# Shaping a minibinder against a RusA family endodeoxyribonuclease

A phenylalanine stands out at this site, flanked by two arginines on a strand of the target, a RusA family crossover junction endodeoxyribonuclease from Acidaminococcus. All structures and binding effects described here are computed, and none is measured.

Target sequence: MIEFCVFGKPSGKARPRFRLSGHAYNEKKTKTYEQQVGVEFIQAGGKLMPKGIPVGVEVTAYFQVPKSYTKRRKALCRENLELPLKTPDGDNILKIVCDALNGLAWKDDTQVAEMTVRKRYSKAEAFVRVRIWEVKP

Starting binder, 81 residues: GNGEGEKVIIEWRGETHTFPANDPEAMQRFLDKVAEELAEEDNEEERRDMKVVLVLFYRFMVRRGQISKEEWERRMEEVLN

Predicted complex (target, then binder):
């Protein structure tokens, strides 16, 4: 099993920064969330699952607790007694993560035999946790 | 598509490298050097950074049709395994 987080873990070392710029830059993004997912997977020591290996993926999105909530409501969120009912939608989060990992974590998206997405509140900063494993029947 | 003014930029190890987005040969020459360094590097964090560079460039190139899907798959196997 490999586990990594996106936007939730500071690095003590400068990482390669890849971007796209030019006249179209103002109309297109040079960094995408998809790129960041791939970077974090590699930085976690992720390896490509061989062809024919069934893969499981779990994505948990941890949302920032709104600063405007009461102290009591914030506590409920942090203990996951209140869950986030806001965008982005869980299926969109899962799609972006799986699209980013296609060709990196697995060779073919048909290998992904199990998929789970959860939305939760973070105890601190917002982040997404990804877990990838071989599904053993 | 995007015009000839589009550039690929990588900032790494205190250096900045810039390539015309429509110049796969220039990018490939840079990547060949990174692959040579990767083959000789023992430090896992440095190896992971080199792998990131290779993956990001090859993904850009395959999405632009500058390398085939078959070449992309071969490169990913080499880099990640």
């Amino acid at each position: 099993m490999i586990e990594f987080c996106v936007f939730g873990k500071p690095s003590g070392k400068a990482r390669p920064r890849f971007r796209l710029s030019g006249h179209a830059y103002n109309e297109k993004k040079t960094k995408t969330y998809e790129q960041q997912v791939g970077v974090e997977f590699i930085q976690a020591g992720g390896k490509l699952m061989p062809k024919g290996i069934p893969v499981g993926v779990e994505v948990t999105a941890y949302f920032q607790v709104p600063k405007s909530y009461t102290k009591r409501r914030k506590a409920l969120c942090r203990e996951n007694l209140e869950l986030p009912l806001k965008t982005p939608d869980g299926d969109n989060i899962l799609k972006i993560v799986c699209d980013a990992l296609n060709g990196l974590a697995w060779k073919d998206d048909t290998q992904v035999a199990e998929m789970t997405v959860r939305k939760r509140y973070s105890k601190a900063e917002a982040f997404v946790r990804v877990r990838i494993w071989e599904v053993k029947p | 598509g995007n015009g000839e003014g589009e550039k690929v930029i990588i900032e790494w190890r205190g250096e900045t490298h810039t390539f015309p987005a429509n110049d796969p040969e220039a990018m490939q020459r840079f990547l060949d050097k990174v692959a040579e360094e990767l083959a000789e590097e023992d430090n896992e964090e440095e190896r992971r950074d080199m792998k990131v560079v290779l993956v990001l460039f090859y993904r850009f190139m395959v999405r632009r049709g500058q390398i085939s899907k078959e070449e992309w798959e071969r490169r990913m196997e080499e880099v990640l395994n």

That phenylalanine is target Phe18. The binder's first strand pairs with the target strand carrying it, while its second helix lies across target Pro16, Phe18, Val39 and Ile42. Its third helix reaches target Leu48 and Leu104.

Every replacement is in the binder. Each trial is compared with the parent sequence, meaning the best design so far.

## Trial 1: Asp49 to Ala, Phe60 to Tyr

Under Asp49 to Ala and Phe60 to Tyr, predicted binding is essentially unaffected. In the second helix, Ala49 still touches target Pro16 but cannot make the aspartate's hydrogen bond to target Gln43. Tyr60 keeps an aromatic ring against target Phe18 and Leu20. The hydrogen bond seems dispensable, unless the two effects cancel. The parent sequence stays.

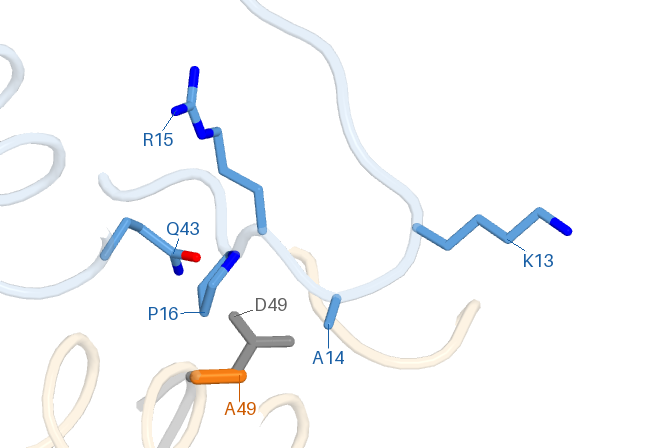
Asp49 to Ala near target Pro16 and Gln43, with the old side chain gray, the new one orange and target residues blue. Dashes in these pictures mark polar contacts in a single prediction; only those that persist from model to model count as bonds in the text.

## Trial 2: Val52 to Ile, Val53 to Thr

For the Val52 to Ile, Val53 to Thr variant, predicted affinity decreases, and its placement is uncertain. In the parent's second helix, Val52 meets target Val39 and Ile42, and Val53 meets target Pro16. Isoleucine may crowd the first contact, or threonine's hydroxyl may suit the second poorly. Neither is kept.

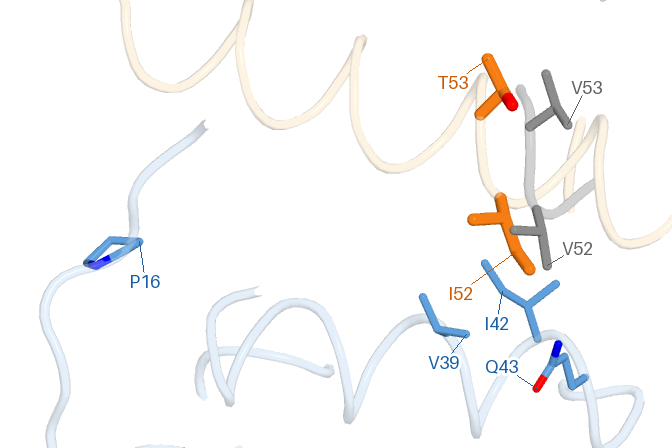
Val52 to Ile and Val53 to Thr beside target Pro16, Val39 and Ile42.

## Trial 3: Ala21 to Leu, Val52 to Ala

Note: Ala21 to Leu with Val52 to Ala is expected to weaken the complex greatly. No reliable binding arrangement emerges. Binder Ala21 lies in a loop with no lasting target contact, whereas Val52 rests on target Val39 and Ile42. This trial cannot separate the two replacements, and the pair is dropped.

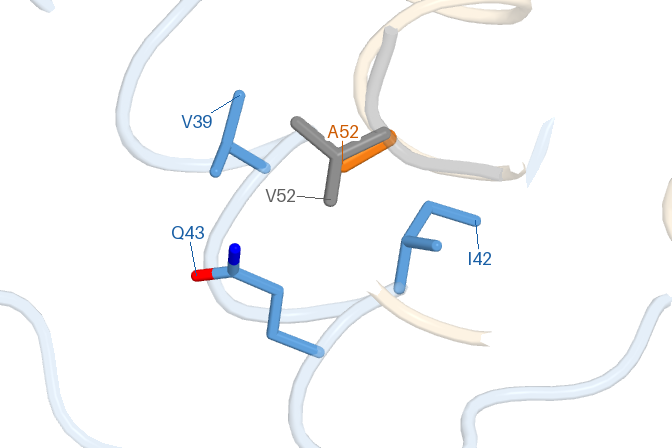
Val52 to Ala near target Val39, Ile42 and Gln43.

## Trial 4: Val52 to Gly, Val55 to Leu

Predicted effect on affinity, Val52 to Gly with Val55 to Leu: strongly detrimental. The model cannot settle on a complex. Both valines touch target Ile42 in the parent, and Val55 also reaches target Leu104. Glycine may loosen the second helix, while the longer leucine may not fit its space. Both are discarded.

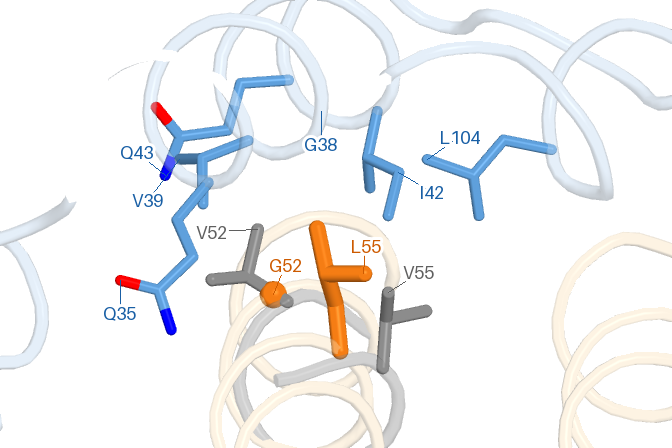
Val52 to Gly and Val55 to Leu facing target Val39, Ile42 and Leu104.

## Trial 5: Glu45 to Asn, Glu77 to Asp

Swap in Glu45 to Asn and Glu77 to Asp, and the design ends up a much weaker binder in the prediction, with no dependable placement. In the parent, second-helix Glu45 grazes target Lys13, and third-helix Glu77 forms a salt bridge with target Lys107. Both new residues are shorter and less helix-friendly, which may matter, but these contacts hardly explain so large a loss. The parent stands.

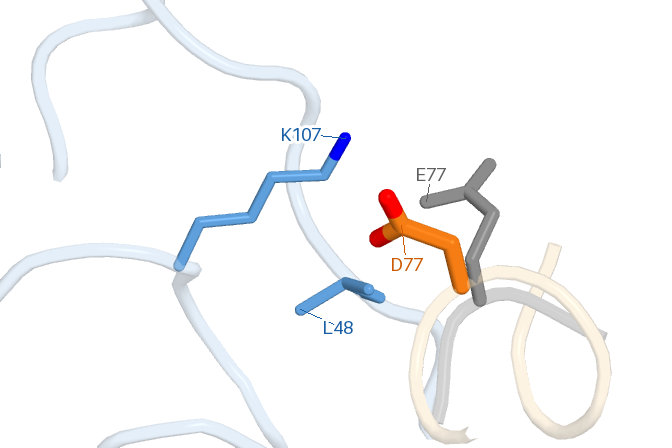
Glu77 to Asp, laid onto the earlier design's pose, near target Leu48 and Lys107.

## Trial 6: Ile10 to Met, Trp72 to Phe

If we introduce Ile10 to Met and Trp72 to Phe, we see tighter predicted binding. On the first strand, Ile10 only brushes target Pro16 and Arg17, whereas the long, flexible methionine settles against both and reaches target Phe18. In the third helix, Phe72 keeps the tryptophan's contact with target Gly103 but loses target Leu104.

Elsewhere, binder Arg59 gains packing against target Ala100 and a hydrogen bond to the backbone of target Asn102, and binder Leu80 adds a backbone hydrogen bond to target Lys47. Closer packing plausibly helps, though credit belongs to the pair. This variant becomes the parent sequence.

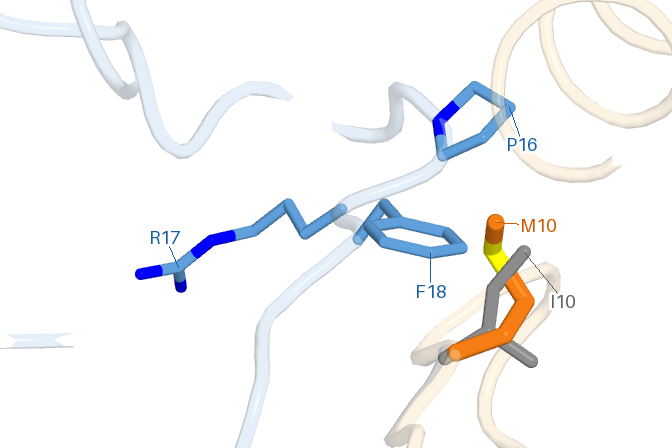
Ile10 to Met beside target Pro16, Arg17 and Phe18.

## Trial 7: Glu11 to Ile

Under Glu11 to Ile, modelled binding is about the same. Isoleucine gives up the salt bridges to target Arg17 and Arg19 but retains the backbone hydrogen bond to target Arg17. Strand pairing therefore seems to matter more here than charge, perhaps because water competes for such ion pairs. Glu11 stays.

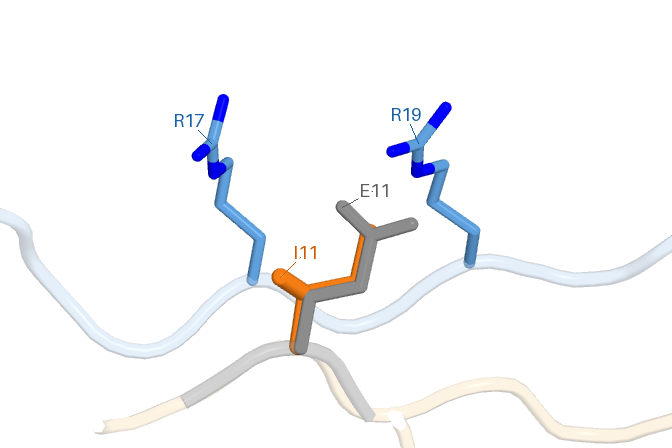
Glu11 to Ile next to target Arg17 and Arg19.

## Trial 8: Leu56 to Ile, Phe72 to Ile

The Leu56 to Ile, Phe72 to Ile variant's computed affinity falls sharply, and no trustworthy complex appears. The parent's Leu56 spans target Phe18, Gln35 and Val39 from the second helix, while Phe72 covers target Gly103. Isoleucine branches close to the backbone, so it may reproduce neither leucine's reach nor phenylalanine's flat face. Neither is carried forward.

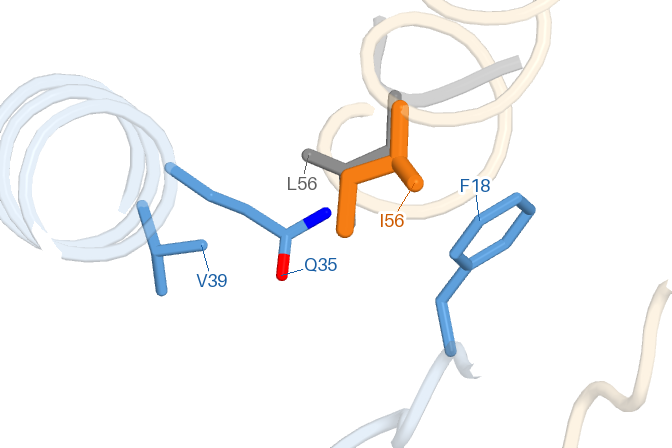
Leu56 to Ile among target Phe18, Gln35 and Val39.

## Trial 9: Glu73 to Val

Note: Glu73 to Val is expected to leave the complex about as stable as before. This third-helix glutamate skims target Lys51 and Lys107, and valine packs against the latter. Meanwhile, binder Arg59 loses its packing with target Ala100 and Leu104, possibly offsetting any gain. The parent is unchanged.

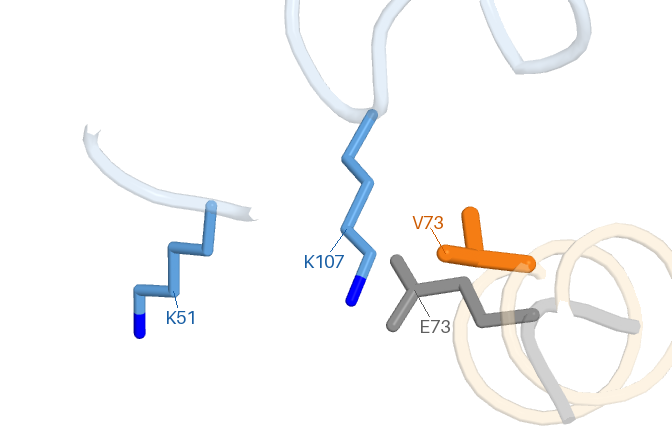
Glu73 to Val near target Lys51 and Lys107.

## Trial 10: Gly5 to Asn, Val8 to Ala

Predicted effect on affinity, Gly5 to Asn with Val8 to Ala: beneficial. Loop position 5 makes only glancing contact with target Ser21, before and after. On the first strand, Ala8 keeps the valine's contact with target Phe18 but loses target Leu20. The contacts do not explain the gain, though a smaller side chain might ease strand pairing. Both replacements enter the parent sequence.

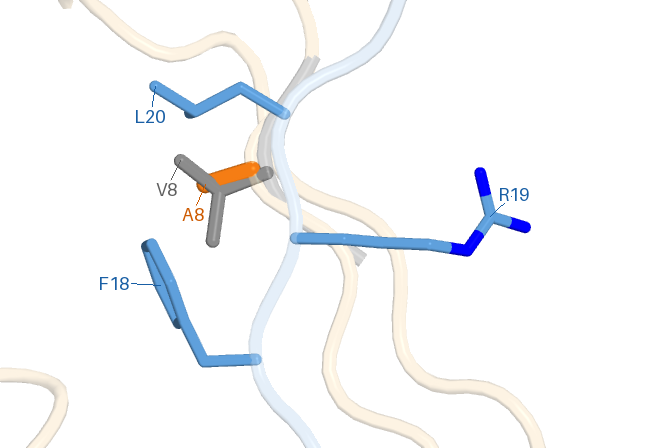
Val8 to Ala beside target Phe18, Arg19 and Leu20.

## Trial 11: Val52 to Ala

Swap in Val52 to Ala alone and the design is predicted to end up a far stronger binder. Alanine lets go of target Pro16 but still meets target Val39 and Ile42. Binder Leu56 gains contact with target Val39, binder Glu45 a backbone hydrogen bond to target Gln43, and binder Glu11 a salt bridge to target Arg17. Binder Arg59 loses packing with target Ala100, and binder Glu77 its bridge to target Lys107.

A small, helix-favoring residue probably lets the second helix seat more closely. The loss in trial 3 may then reflect Ala21 to Leu, although the parent also differs. Ala52 is carried forward.

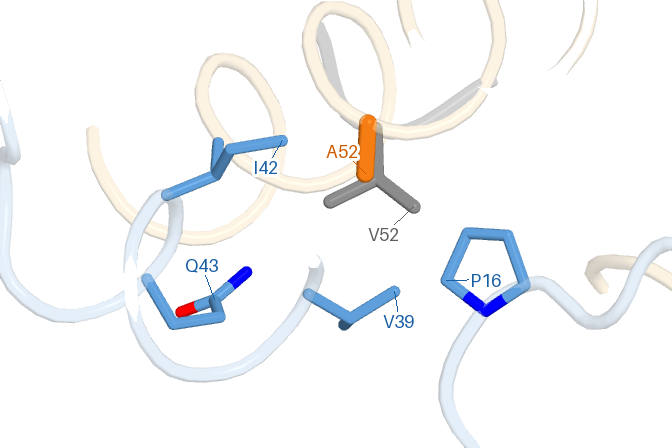
Val52 to Ala facing target Pro16, Val39, Ile42 and Gln43.

## Trial 12: Glu11 to Asp

If we introduce Glu11 to Asp, modelled binding holds steady. The shorter acid keeps its backbone bond to target Arg17 and its salt bridge to target Arg19, but no longer bridges to target Arg17. Binder Glu77 regains target Lys107, while binder Val55 loses target Leu104. Again, this side chain seems to matter little, and the parent stays.

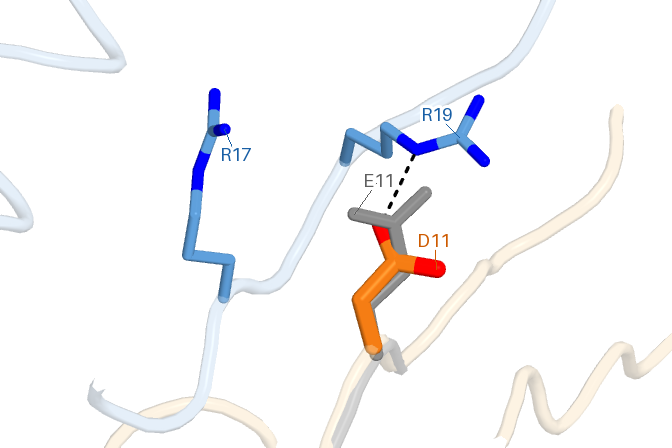
Glu11 to Asp beside target Arg17 and Arg19.

## Trial 13: Gly1 to Ser, Glu11 to Asp

Under Gly1 to Ser and Glu11 to Asp, predicted binding is unaffected. Neither glycine nor serine engages the target steadily from the binder's N-terminus, and Asp11 behaves as before. The pair is not adopted.

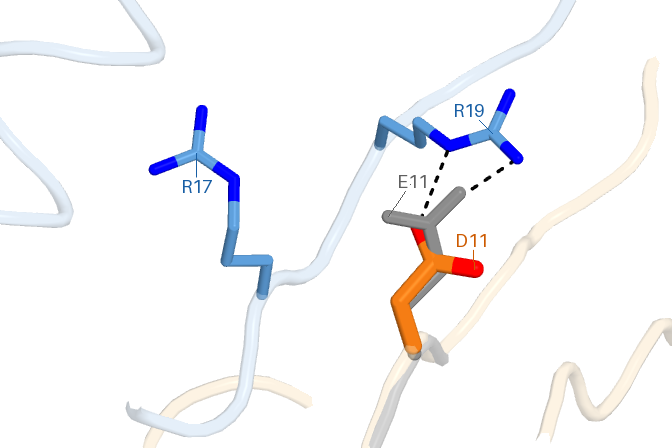
Glu11 to Asp with target Arg17 and Arg19.

## Trial 14: Gly3 to Asp, Glu11 to Asp

The Gly3 to Asp, Glu11 to Asp variant's computed affinity is maintained. Loop residue Asp3 just reaches target Gly22, where glycine has no steady partner. The contact shifts of trial 12 recur, and binder Asp49 adds a salt bridge to target Lys13, without evident benefit. The parent is retained.

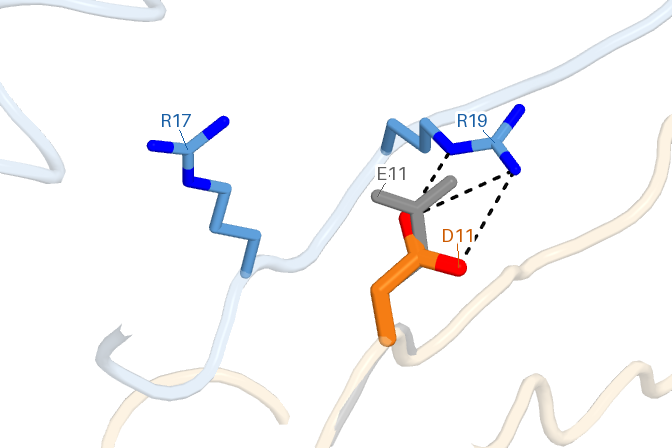
Glu11 to Asp near target Arg17 and Arg19.

## Trial 15: Trp12 to Glu

Note: Trp12 to Glu is expected to weaken the complex severely, leaving its arrangement unresolved. In the parent, this first-strand tryptophan lies against target Pro16. Aromatic rings pack well on proline, and a charged carboxylate probably cannot replace that surface. The ring may also support the binder's fold. Trp12 stays.

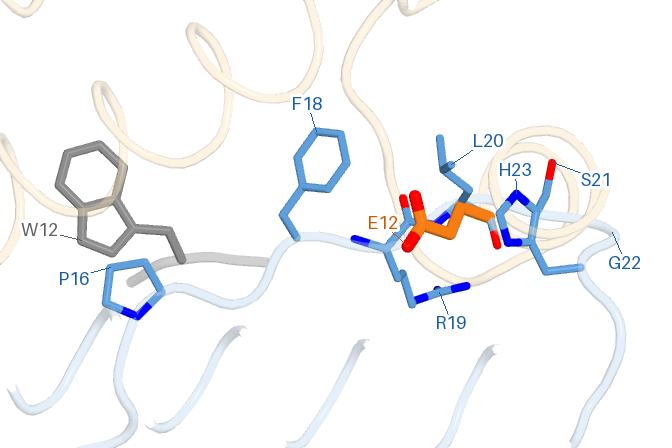
Trp12 to Glu, laid onto the earlier design's pose, with target Pro16 and Phe18 through His23.

## Trial 16: Glu11 to Asp, Arg48 to His

Predicted effect on affinity, Glu11 to Asp with Arg48 to His: strongly detrimental. Asp11 alone is neutral, which points to His48 in the second helix. Like arginine, histidine packs against target Gln43 and hydrogen-bonds to its backbone. However, binder Glu45 loses target Arg15 and Gln43, and binder Asp49 loses its salt bridge to target Arg15.

New salt bridges from binder Arg63 to target Glu34 and binder Glu77 to target Lys107 do not compensate. The long arginine may help position this end of the helix. The variant is dropped.

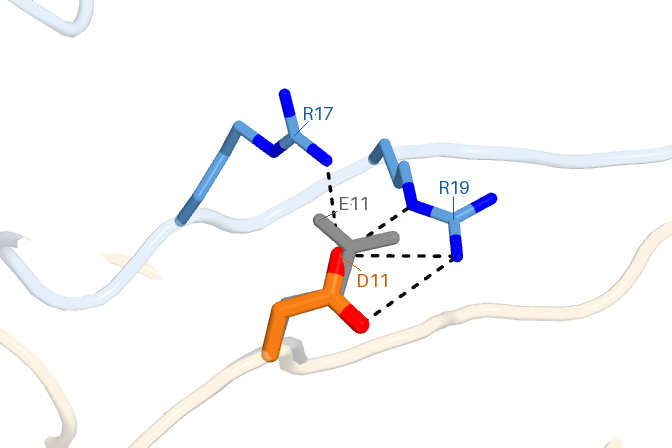
Glu11 to Asp alongside target Arg17 and Arg19.

## Trial 17: Val62 to Leu

Swap in Val62 to Leu and the design is predicted to bind much like its parent. Neither residue makes lasting target contact from this second-helix position. Binder Val55 loses target Leu104, and binder Arg59 its hydrogen bond to the backbone of target Asp99, at no apparent cost. Val62 remains.

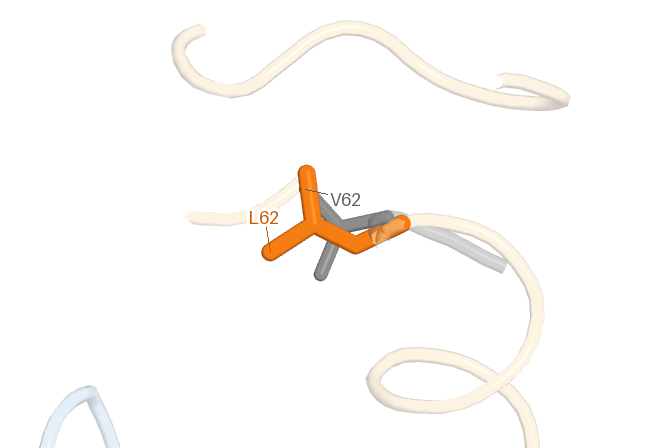
Val62 to Leu, with no target residue close enough to be drawn.

## Trial 18: Val53 to Ile, Phe57 to Tyr

If we introduce Val53 to Ile and Phe57 to Tyr, we see much looser predicted binding and no well-defined complex. From the parent's second helix, Val53 touches target Pro16 and Phe57 touches target Phe18. An extra carbon or a buried hydroxyl could upset this nonpolar packing, and either may be responsible. Neither is kept.

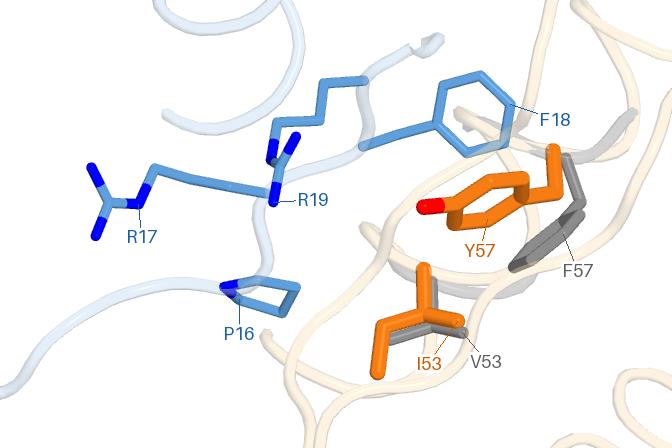
Val53 to Ile and Phe57 to Tyr, laid onto the earlier design's pose, near target Pro16 and Phe18.

## Trial 19: Glu11 to Asp, Val55 to Pro

Under Glu11 to Asp and Val55 to Pro, predicted binding is far worse, and the binder's position is uncertain. Since Asp11 is tolerated alone, proline is the likely cause. Lacking a backbone amide hydrogen, it probably disrupts the second helix where Val55 meets target Ile42 and Leu104. The parent stands.

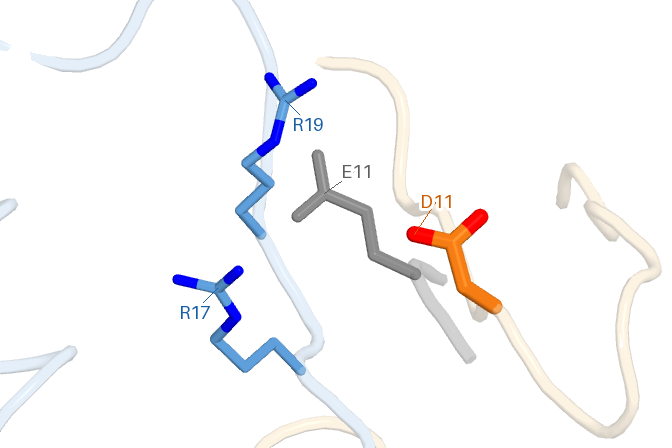
Glu11 to Asp, laid onto the earlier design's pose, beside target Arg17 and Arg19.

## The resulting design

The best design comes from trial 11 and carries Gly5 to Asn, Val8 to Ala, Ile10 to Met, Val52 to Ala and Trp72 to Phe. Its interface is confidently modelled, and it is predicted to bind far better than the start.

Final sequence: GNGENEKAIMEWRGETHTFPANDPEAMQRFLDKVAEELAEEDNEEERRDMKAVLVLFYRFMVRRGQISKEEFERRMEEVLN

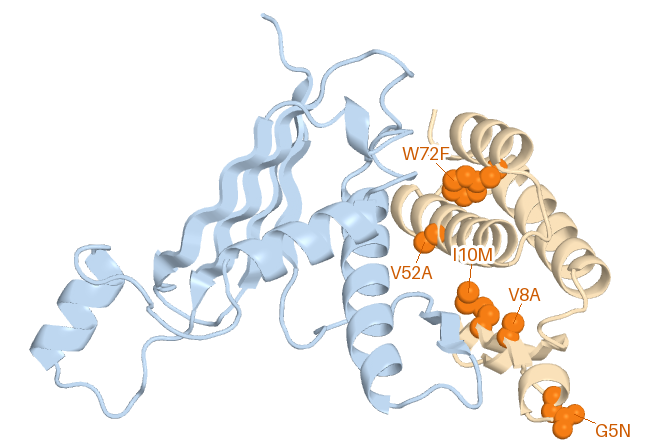
The whole final complex, with the target pale blue, the binder pale orange and side chains that differ from the start as orange spheres.

## What this target wants

The predictions favor backbone pairing from binder positions 7, 9 and 11 to target Ser21, Arg19 and Arg17. Around target Pro16 and Phe18 they favor nonpolar cover: small Ala8, flexible Met10, aromatic Trp12, Phe57 and Phe60, and aliphatic Val53 and Leu56. Of these, only Trp12 is tested alone.

Against target Val39 and Ile42, the clearest preference is a small alanine at binder position 52, with Val55 nearby. Binder Arg48 is favored beside target Gln43, while Arg59 bonds to the backbone around target Ala100 and Leu80 covers target Leu48 and Leu104.

Changes at binder positions 1, 3, 11, 62 and 73 make little predicted difference. The predictions argue against glutamate at 12, histidine at 48 and proline at 55. Paired trials also urge caution with glycine at 52, leucine at 21, shorter residues at 45 and 77, and added bulk or altered branching on the second helix's nonpolar face.